# Reading side-chain swaps in a nanobody against a PqqD family protein

The target is a PqqD family protein from Parasphingorhabdus sp.: MATLRFGKLNLQRSPVSTDFDNKAYAVADGVSWTETGGDLVLFESKNGAYVGLNPTSSAIWRALIQGCSADEIVEKLVEQFNAETEILNQDVAQFLDQMVSRGLVLEIT

The starting binder is a 120-residue nanobody: QVQLQESGGGLVQAGGSLRLSCAASGSTFSILAMGWYRQAPGKEREFVAGILRNDTPNYADSVKGRFTISRDNDTVYLQMNSLKPEDTAVYYCAAFPPVKNGIIYLDKYWGQGTQVTVSS

Backbone model:
Amino acid sequence: MATLRFGKLNLQRSPVSTDFDNKAYAVADGVSWTETGGDLVLFESKNGAYVGLNPTSSAIWRALIQGCSADEIVEKLVEQFNAETEILNQDVAQFLDQMVSRGLVLEIT
Amino acid sequence: QVQLQESGGGLVQAGGSLRLSCAASGSTFSILAMGWYRQAPGKEREFVAGILRNDTPNYADSVKGRFTISRDNDTVYLQMNSLKPEDTAVYYCAAFPPVKNGIIYLDKYWGQGTQVTVSS
């Protein structure tokens, strides 16, 4: 069973709301992605940055680019990974927080 | 830990060519991507070209069609053709470490740089 994990960023973990209020997200301008070995690698062209996603993060990304809201992403992942909803709520919330704070994803609602 | 050694810089006339090399050593097994950045005096470091383990390249618009990135295992090459004075900069190799336990990582390993000077 795949689990989400933060990278080696030296950030103190803050509480993140898991009440998504059916928010939607969009990929920021200048971000592209490529499949490599079942994982995704993002390329951010403004700064020339490569970002790797583990299998679970890749699944979140795939749902996001299909237009899923945060709540829809959690629902898909619960089915796909047969995992506890609260754990996935936290993982999805942390993923979206990191992506928004780094400018790779935009919150649109 | 990854160490990067650039080579191939130098002085060349406008319209000329240079080939840069960067050899990675150390803990290189899972380097996700390697690439080149450059920094001219008084400017910020900017992306030039990058290449993934699966050989997918990316280029800055300013070098597209003139520069070609390639790799052989953990050595990356930048073939620079049709060089212009505005290509004058210190060129830095970068390597992007593997994704092990994270969603995102932003750290890179940097080389010490190699000077490229294009005269008119």
């Amino acid at each position: 069973m795949a689990t989400l994990r933060f990278g080696k960023l030296n950030l103190q973990r803050s509480p993140v709301s898991t009440d998504f209020d059916n928010k939607a997200y969009a990929v920021a301008d200048g971000v592209s992605w490529t499949e490599t070995g079942g994982d995704l690698v993002l390329f951010e062209s403004k700064n020339g940055a490569y970002v790797g996603l583990n299998p679970t993060s890749s699944a979140i990304w795939r749902a996001l680019i299909q237009g899923c809201s945060a709540d829809e992403i959690v629902e898909k992942l619960v089915e796909q990974f047969n995992a506890e909803t609260e754990i996935l709520n936290q993982d999805v919330a942390q993923f979206l927080d990191q992506m928004v704070s780094r400018g790779l994803v935009l919150e649109i609602t | 830990q990854v160490q990067l050694q650039e080579s191939g810089g130098g002085l060349v006339q406008a319209g000329g060519s240079l080939r840069l090399s960067c050899a990675a050593s150390g803990s290189t097994f899972s380097i996700l991507a390697m690439g080149w950045y450059r920094q001219a005096p008084g400017k910020e470091r900017e992306f030039v070209a990058g290449i993934l383990r699966n050989d997918t390249p990316n280029y800055a618009d300013s070098v597209k069609g003139r520069f070609t990135i390639s790799r052989d295992n953990d050595t990356v090459y930048l073939q620079m053709n049709s060089l212009k004075p505005e290509d004058t900069a210190v060129y830095y190799c970068a390597a992007f470490p593997p994704v092990k336990n994270g969603i995102i990582y932003l750290d890179k390993y940097w080389g010490q740089g190699t000077q490229v000077t294009v005269s008119s």

The site spans target strands carrying T34, V41, F43 and Y50, a loop at N54, and helical residues including S57, F95 and R102. The binder's CDR1, CDR2 and framework face the strands, while CDR3 reaches across to the helices. Numbering is sequential along each chain, with no antibody scheme applied.

All structures and binding effects here are computed, and none has been tested experimentally. Every swap is in the binder, and each variant is compared with the reference, the best design up to that point.

## A33W

Binder A33, in CDR1, rests against target Y50. Should A33W go into an affinity-maturation round?

No, it is predicted to undermine binding severely, and the swap is dropped. The variant finds no reliable placement on the target. Alanine's methyl group probably fills a tight space beside the tyrosine that cannot take an indole.

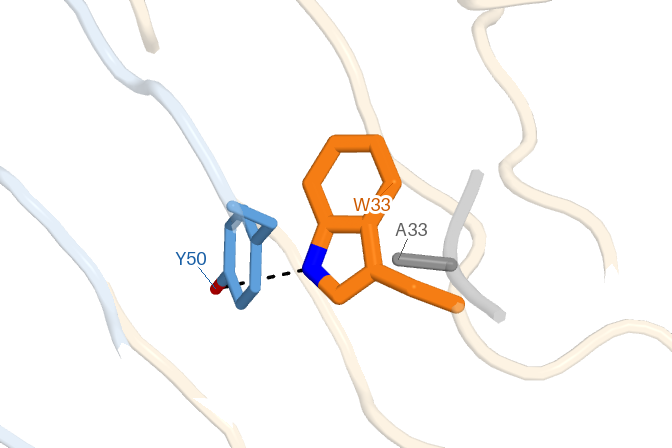
A33W beside target Y50, with the old side chain in gray, the new one in orange and target residues in blue, as in all the close-ups. Throughout, dashed lines are the polar contacts of just the one model drawn; only those that persist from model to model count as bonds in the text.

## I103P

In CDR3, binder I103 makes a backbone hydrogen bond with target R5 and touches F6, S57 and F95. Could I103P tighten the binder's hold?

No, predicted binding stays level, so the reference stands. Proline touches target L11 and hydrogen-bonds through its backbone to N54 and S57. Binder I104 gains target F95, and binder L106 trades target R102 for Y50. The loop seems able to exchange one set of contacts for another.

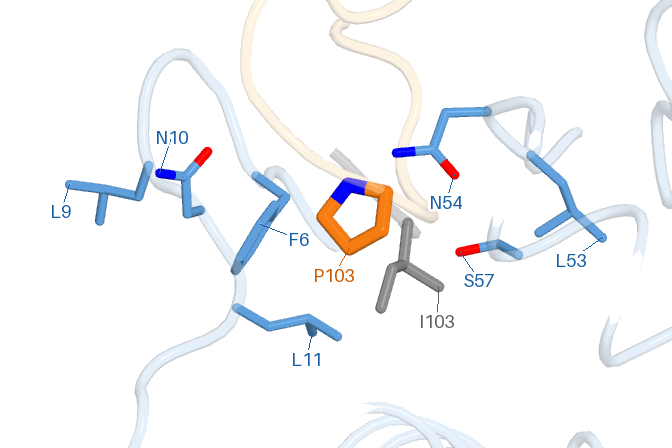
I103P with target F6, L11, N54 and S57.

## G50V

Binder G50, in CDR2, hydrogen-bonds through its backbone to target Y50. Is G50V a good or bad idea for binding?

A bad idea: predicted binding drops sharply, and glycine stays. No dependable complex emerges. Having no side chain probably lets this stretch of backbone approach the tyrosine, and a branched valine would get in the way.

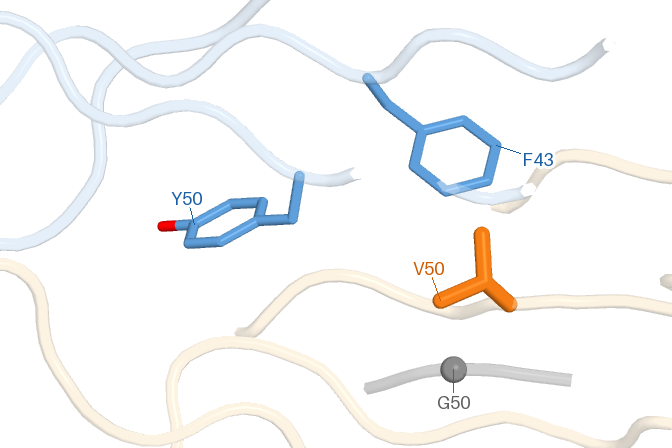
G50V near target F43 and Y50.

## F96G

Binder F96, in CDR3, lies against target Y50. Is binding impaired by F96G?

Yes, heavily in the prediction, and the swap is discarded. The model cannot settle on a binding arrangement. Removing the ring probably strips the tyrosine of a nonpolar partner, and glycine may also loosen the base of CDR3.

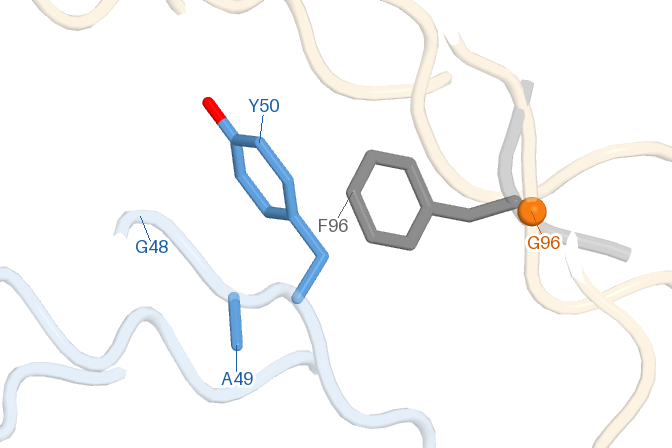
F96G, laid onto the reference pose, with target G48, A49 and Y50.

## I103V+I104M

Binder I103 contacts target R5, F6, S57 and F95, while its neighbor I104 touches target V51, Q98, M99 and R102. If the binder carried I103V+I104M, would it bind more strongly?

No, predicted binding stays about the same, and neither swap is kept. Valine touches only target Q98, methionine retains V51 and R102, and binder V99 loses target G52 and N54. Fewer contacts bring no evident cost, which suggests some latitude in this part of CDR3.

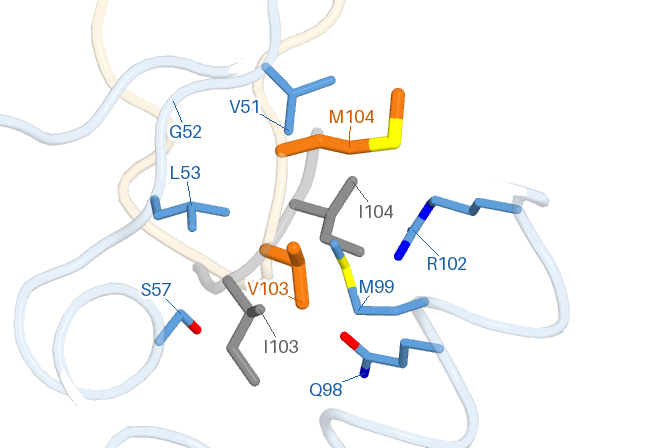
I103V+I104M with target V51, Q98, M99 and R102.

## I51L+T56V

In CDR2, binder I51 grazes target Y50 and binder T56 grazes target T34. True or false: I51L+T56V would cost the binder some binding.

False; predicted binding is retained, and the reference is unchanged. Leucine still only brushes the tyrosine, and valine has no lasting contact. Binder V99 loses target N54 and binder I104 loses target Q98. Both swapped side chains appear peripheral to the interface.

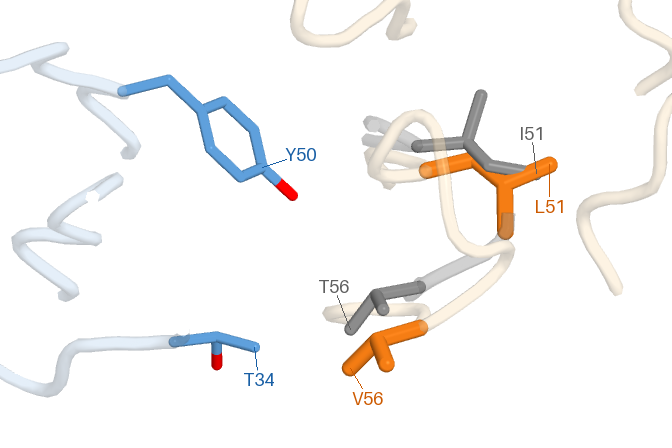
I51L+T56V with target T34 and Y50.

## L52F+Y105A

Binder L52, in CDR2, sits against target T34, V41 and Y50. Binder Y105, in CDR3, only skims target Y50, V51 and G52. Should L52F+Y105A go into an affinity-maturation round?

Yes, the pair is predicted to boost binding and becomes the reference. The pose shifts, and phenylalanine adds target W33, L42 and F43 to leucine's contacts. Binder A105 forms a backbone hydrogen bond with target G52. Binder L32 gains target D39, binder I51 hydrogen-bonds through its backbone to target Y50, and binder I103 loses target F6.

The broad ring may cover the strands more fully while alanine lets CDR3 draw closer, but this variant cannot separate the two effects.

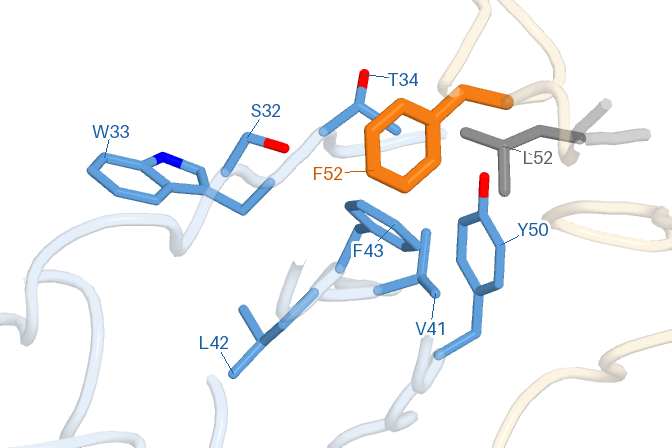
L52F with target W33, T34, V41, L42, F43 and Y50.

## N58W+G102I

Binder N58, in CDR2, touches target F43 and hydrogen-bonds to Y50. Binder G102, in CDR3, has a backbone hydrogen bond to target N54. Could N58W+G102I strengthen the interaction?

No, predicted binding falls steeply, and the pair is set aside. The variant has no trustworthy bound position. Tryptophan may crowd the target's aromatic residues, or isoleucine may distort the loop; either or both could be responsible.

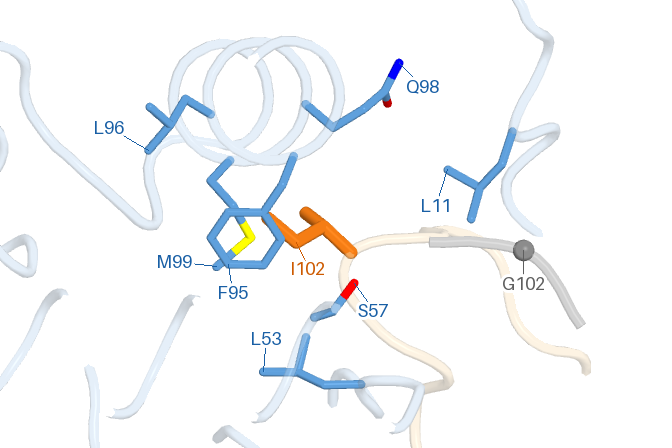
G102I, laid onto the reference pose, with target L11, L53, S57, F95 and M99.

## A105D

Binder A105 has a backbone hydrogen bond with target G52. Is A105D a good or bad idea?

Neither, really. Predicted binding holds steady, and alanine stays. Aspartate exchanges that bond for a salt bridge with target R102, while binder I103 picks up target L9 and L11. The charge pair may merely repay the lost bond and the cost of shedding water.

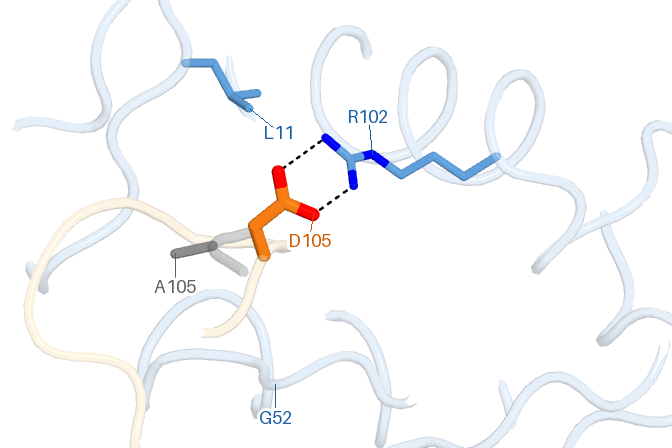
A105D with target L11, G52 and R102.

## L32R

Binder L32, in CDR1, leans on target D39 and V41. Is binding impaired by L32R?

Yes, it is predicted to weaken, so leucine remains. Arginine touches target T36 and V41 and forms a salt bridge with D39. That pairing apparently fails to make up for placing a long, charged side chain where leucine offers valine a compact, nonpolar partner.

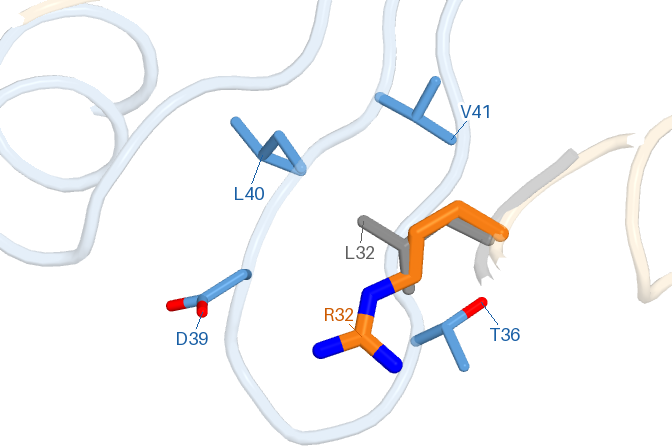
L32R with target T36, D39 and V41.

## G102P

Binder G102 hydrogen-bonds through its backbone to target N54. If the binder carried G102P, would it bind more strongly?

No, modeled binding is essentially unchanged, and the swap is not adopted. Proline keeps the bond, though binder L106 loses target V51. Glycine's flexibility therefore seems dispensable here. Whether isoleucine is tolerated remains open, because G102I came paired with N58W.

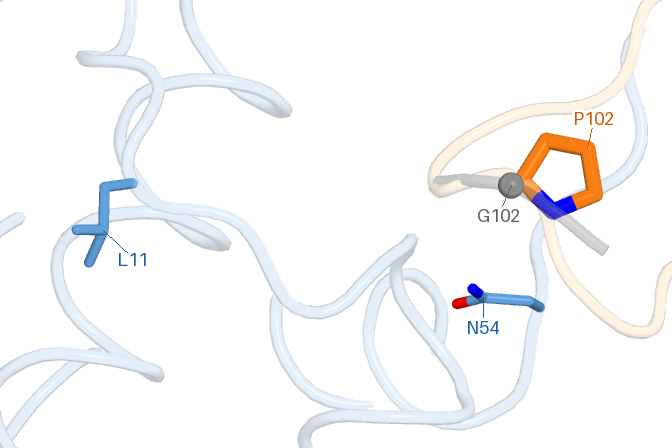
G102P with target L11 and N54.

## F52I

Binder F52 spreads over target W33, T34, V41, L42, F43 and Y50. True or false: F52I would cost the binder some binding.

False; predicted binding is retained, and phenylalanine stays in the reference. The pose shifts, with isoleucine touching target T36, V41 and Y50. Binder Y37 gains side-chain contact with target G48, while binder I51 loses its bond to target Y50 and binder L106 loses target V51. An aromatic ring thus appears optional, perhaps because the binder can reseat itself around isoleucine.

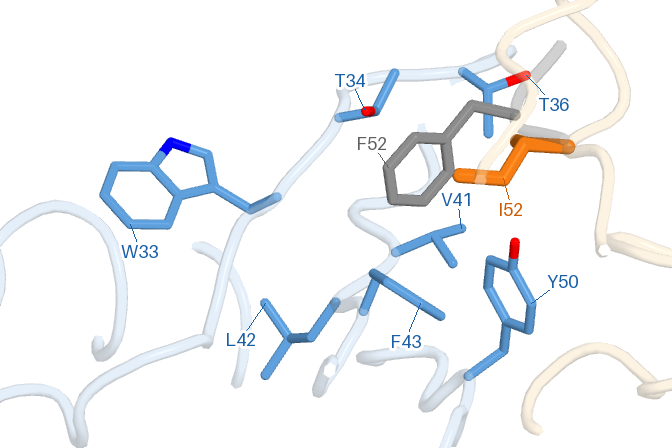
F52I with target W33, T34, T36, V41, F43 and Y50.

## F52L+A105D

Binder F52 covers the target strands around V41 and Y50, and binder A105 bonds to the backbone of target G52. Should F52L+A105D go into an affinity-maturation round?

No, the pair is predicted to undermine binding and is dropped. In a shifted pose, leucine reaches only target T34, V41 and Y50, aspartate has no stable partner, and binder I51 loses its bond to target Y50.

Since A105D alone is neutral, the return to leucine is the likely cause, at least alongside aspartate. The contacts do not explain why isoleucine, which is the same size, fares better.

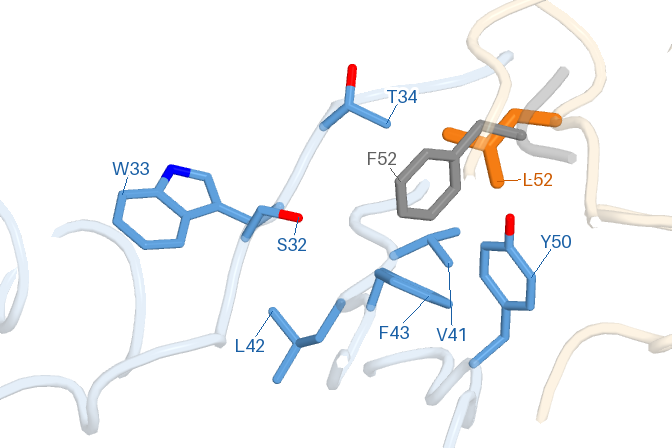
F52L with target W33, T34, V41, L42, F43 and Y50.

## G50I+P98H

Binder G50 now makes only glancing contact with target Y50, and binder P98, in CDR3, rests on target D39. Could G50I+P98H improve the binder's grip?

No, a large loss is predicted, and neither swap is kept. No convincing complex forms in the model. The earlier G50V result makes crowding by isoleucine a plausible cause, although histidine's share is unknown.

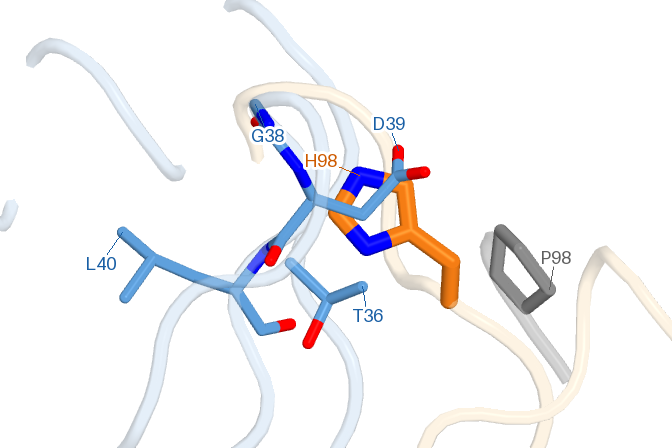
P98H, laid onto the reference pose, with target T36, G38, D39 and L40.

## L32P+F52M

Binder L32 touches target D39 and V41, and binder F52 covers V41 and the surrounding target strands. Is L32P+F52M a good or bad idea?

A bad idea; predicted binding drops, and the reference stands. The pose shifts, leaving proline only faintly in touch with target V41 and methionine against T34, V41 and Y50. Binder R53 gains a hydrogen bond to target T36. Thinner nonpolar coverage may explain the loss, but neither swap can be singled out.

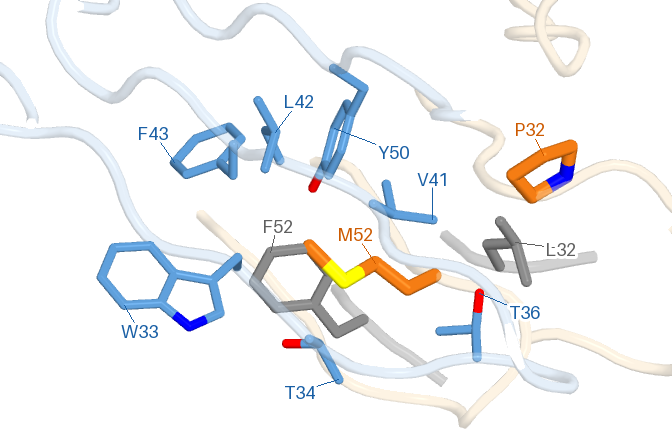
L32P+F52M with target T34, T36, V41, F43 and Y50.

## N58H

Binder N58 touches target F43 and hydrogen-bonds to Y50. Is binding impaired by N58H?

Not at all; it is predicted to improve, and this variant becomes the reference. Histidine keeps both interactions, adds a hydrogen bond to target S32 and lies against Y50 as well. Its small, polar ring probably suits a spot that offers both aromatic surfaces and hydroxyl groups. The much larger tryptophan may not fit, though it appears only in a paired swap.

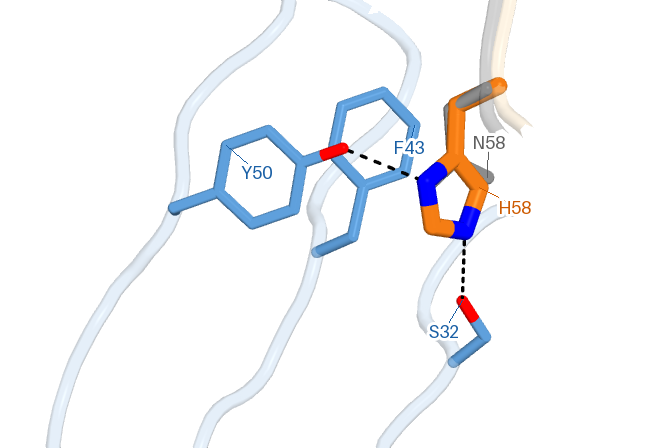
N58H with target S32, F43 and Y50.

## N54W+L106N

Binder N54, in CDR2, hydrogen-bonds to target T34, and binder L106, in CDR3, touches target V51 and R102. If the binder carried N54W+L106N, would it bind more strongly?

No, it is predicted to weaken greatly, and the pair is rejected. Tryptophan hydrogen-bonds to target T36, asparagine merely brushes target Y50, and binder L32 and P98 both lose target D39. Lost nonpolar contact at binder position 106 and added bulk at 54 could each contribute.

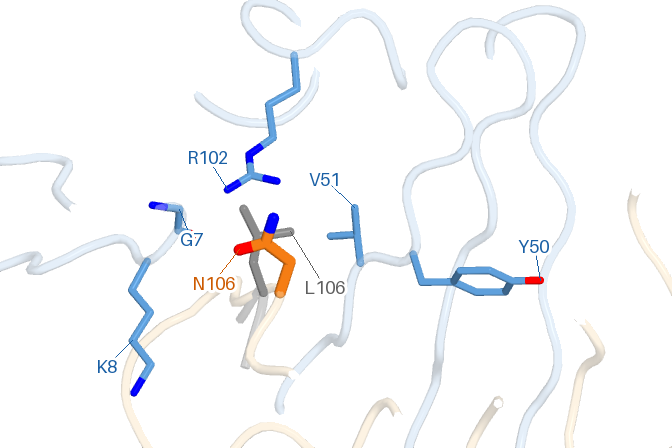
L106N with target Y50, V51 and R102.

## I103F

Binder I103 now touches target Q94 and F95 and hydrogen-bonds through its backbone to S57. True or false: I103F would cost the binder some binding.

False; predicted binding is preserved, and isoleucine stays. Phenylalanine gives up those contacts and meets target L9. Together with the proline and valine variants, this suggests that several nonpolar shapes can find comparable resting places here.

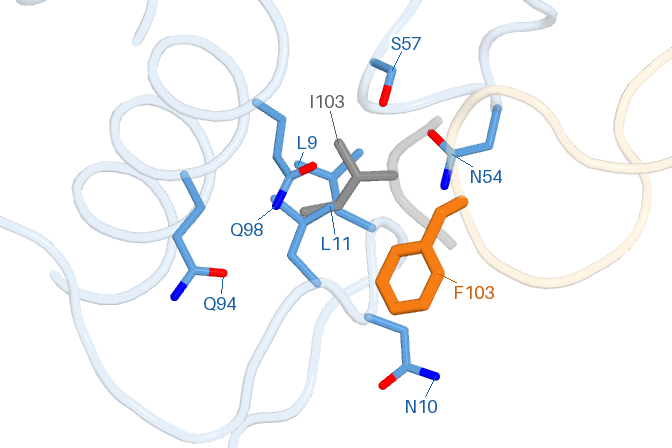
I103F with target L9, S57 and Q94.

## L106F

Binder L106 lies against target V51 and R102. Should L106F go into an affinity-maturation round?

It is optional, since predicted binding is unaffected, and the reference keeps leucine. Phenylalanine holds both contacts, while binder I104 loses target V51. Either nonpolar side chain seems adequate for covering the valine and the arginine's hydrocarbon stem.

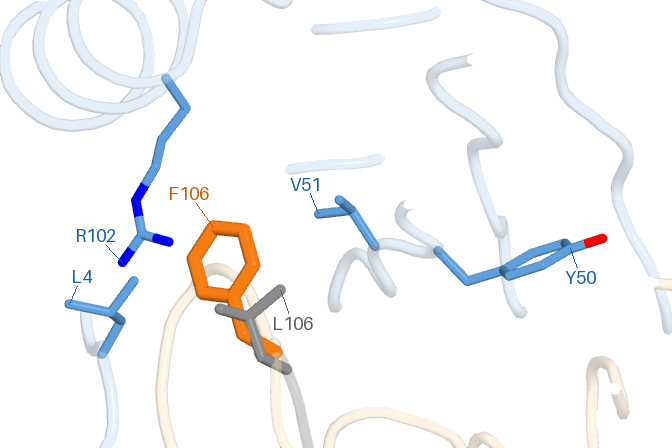
L106F with target V51 and R102.

## The resulting design

The best design overall carries L52F+N58H+Y105A: QVQLQESGGGLVQAGGSLRLSCAASGSTFSILAMGWYRQAPGKEREFVAGIFRNDTPHYADSVKGRFTISRDNDTVYLQMNSLKPEDTAVYYCAAFPPVKNGIIALDKYWGQGTQVTVSS

It is predicted to bind far better than the starting nanobody, with moderate confidence in the modeled interface.

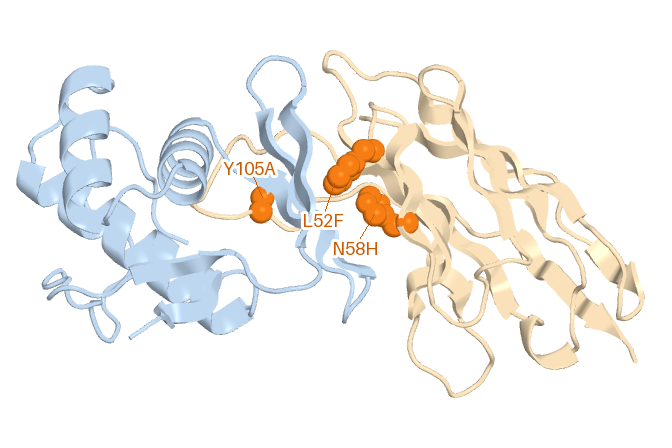
The final complex, with the target in pale blue, the binder in pale orange and the side chains that differ from the start as orange spheres.

## What this target wants from a binder

The predictions favor a close fit around target Y50, F43 and V41. That means small residues at binder positions 33 and 50, phenylalanine at 96 and leucine at 32. Position 52 does well with phenylalanine or isoleucine, and 58 with histidine, which combines ring contact with hydrogen bonds to target S32 and Y50. Binder framework residues Y37 and F47 flank this patch at target G48 and F43, but are never varied.

Along the rest of CDR3, the models are more permissive. Binder positions 103, 104 and 106 accept the alternative nonpolar side chains tried, 102 accepts proline, and 105 takes alanine or aspartate.

The predictions argue against bulk at binder positions 33 and 50, removing the ring at 96, and arginine at 32. Leucine or methionine at 52 and a polar residue at 106 also deserve caution, though that evidence comes from paired swaps. Neither of the new salt bridges improves predicted binding, so shape and nonpolar fit look like better guides here than charge pairing.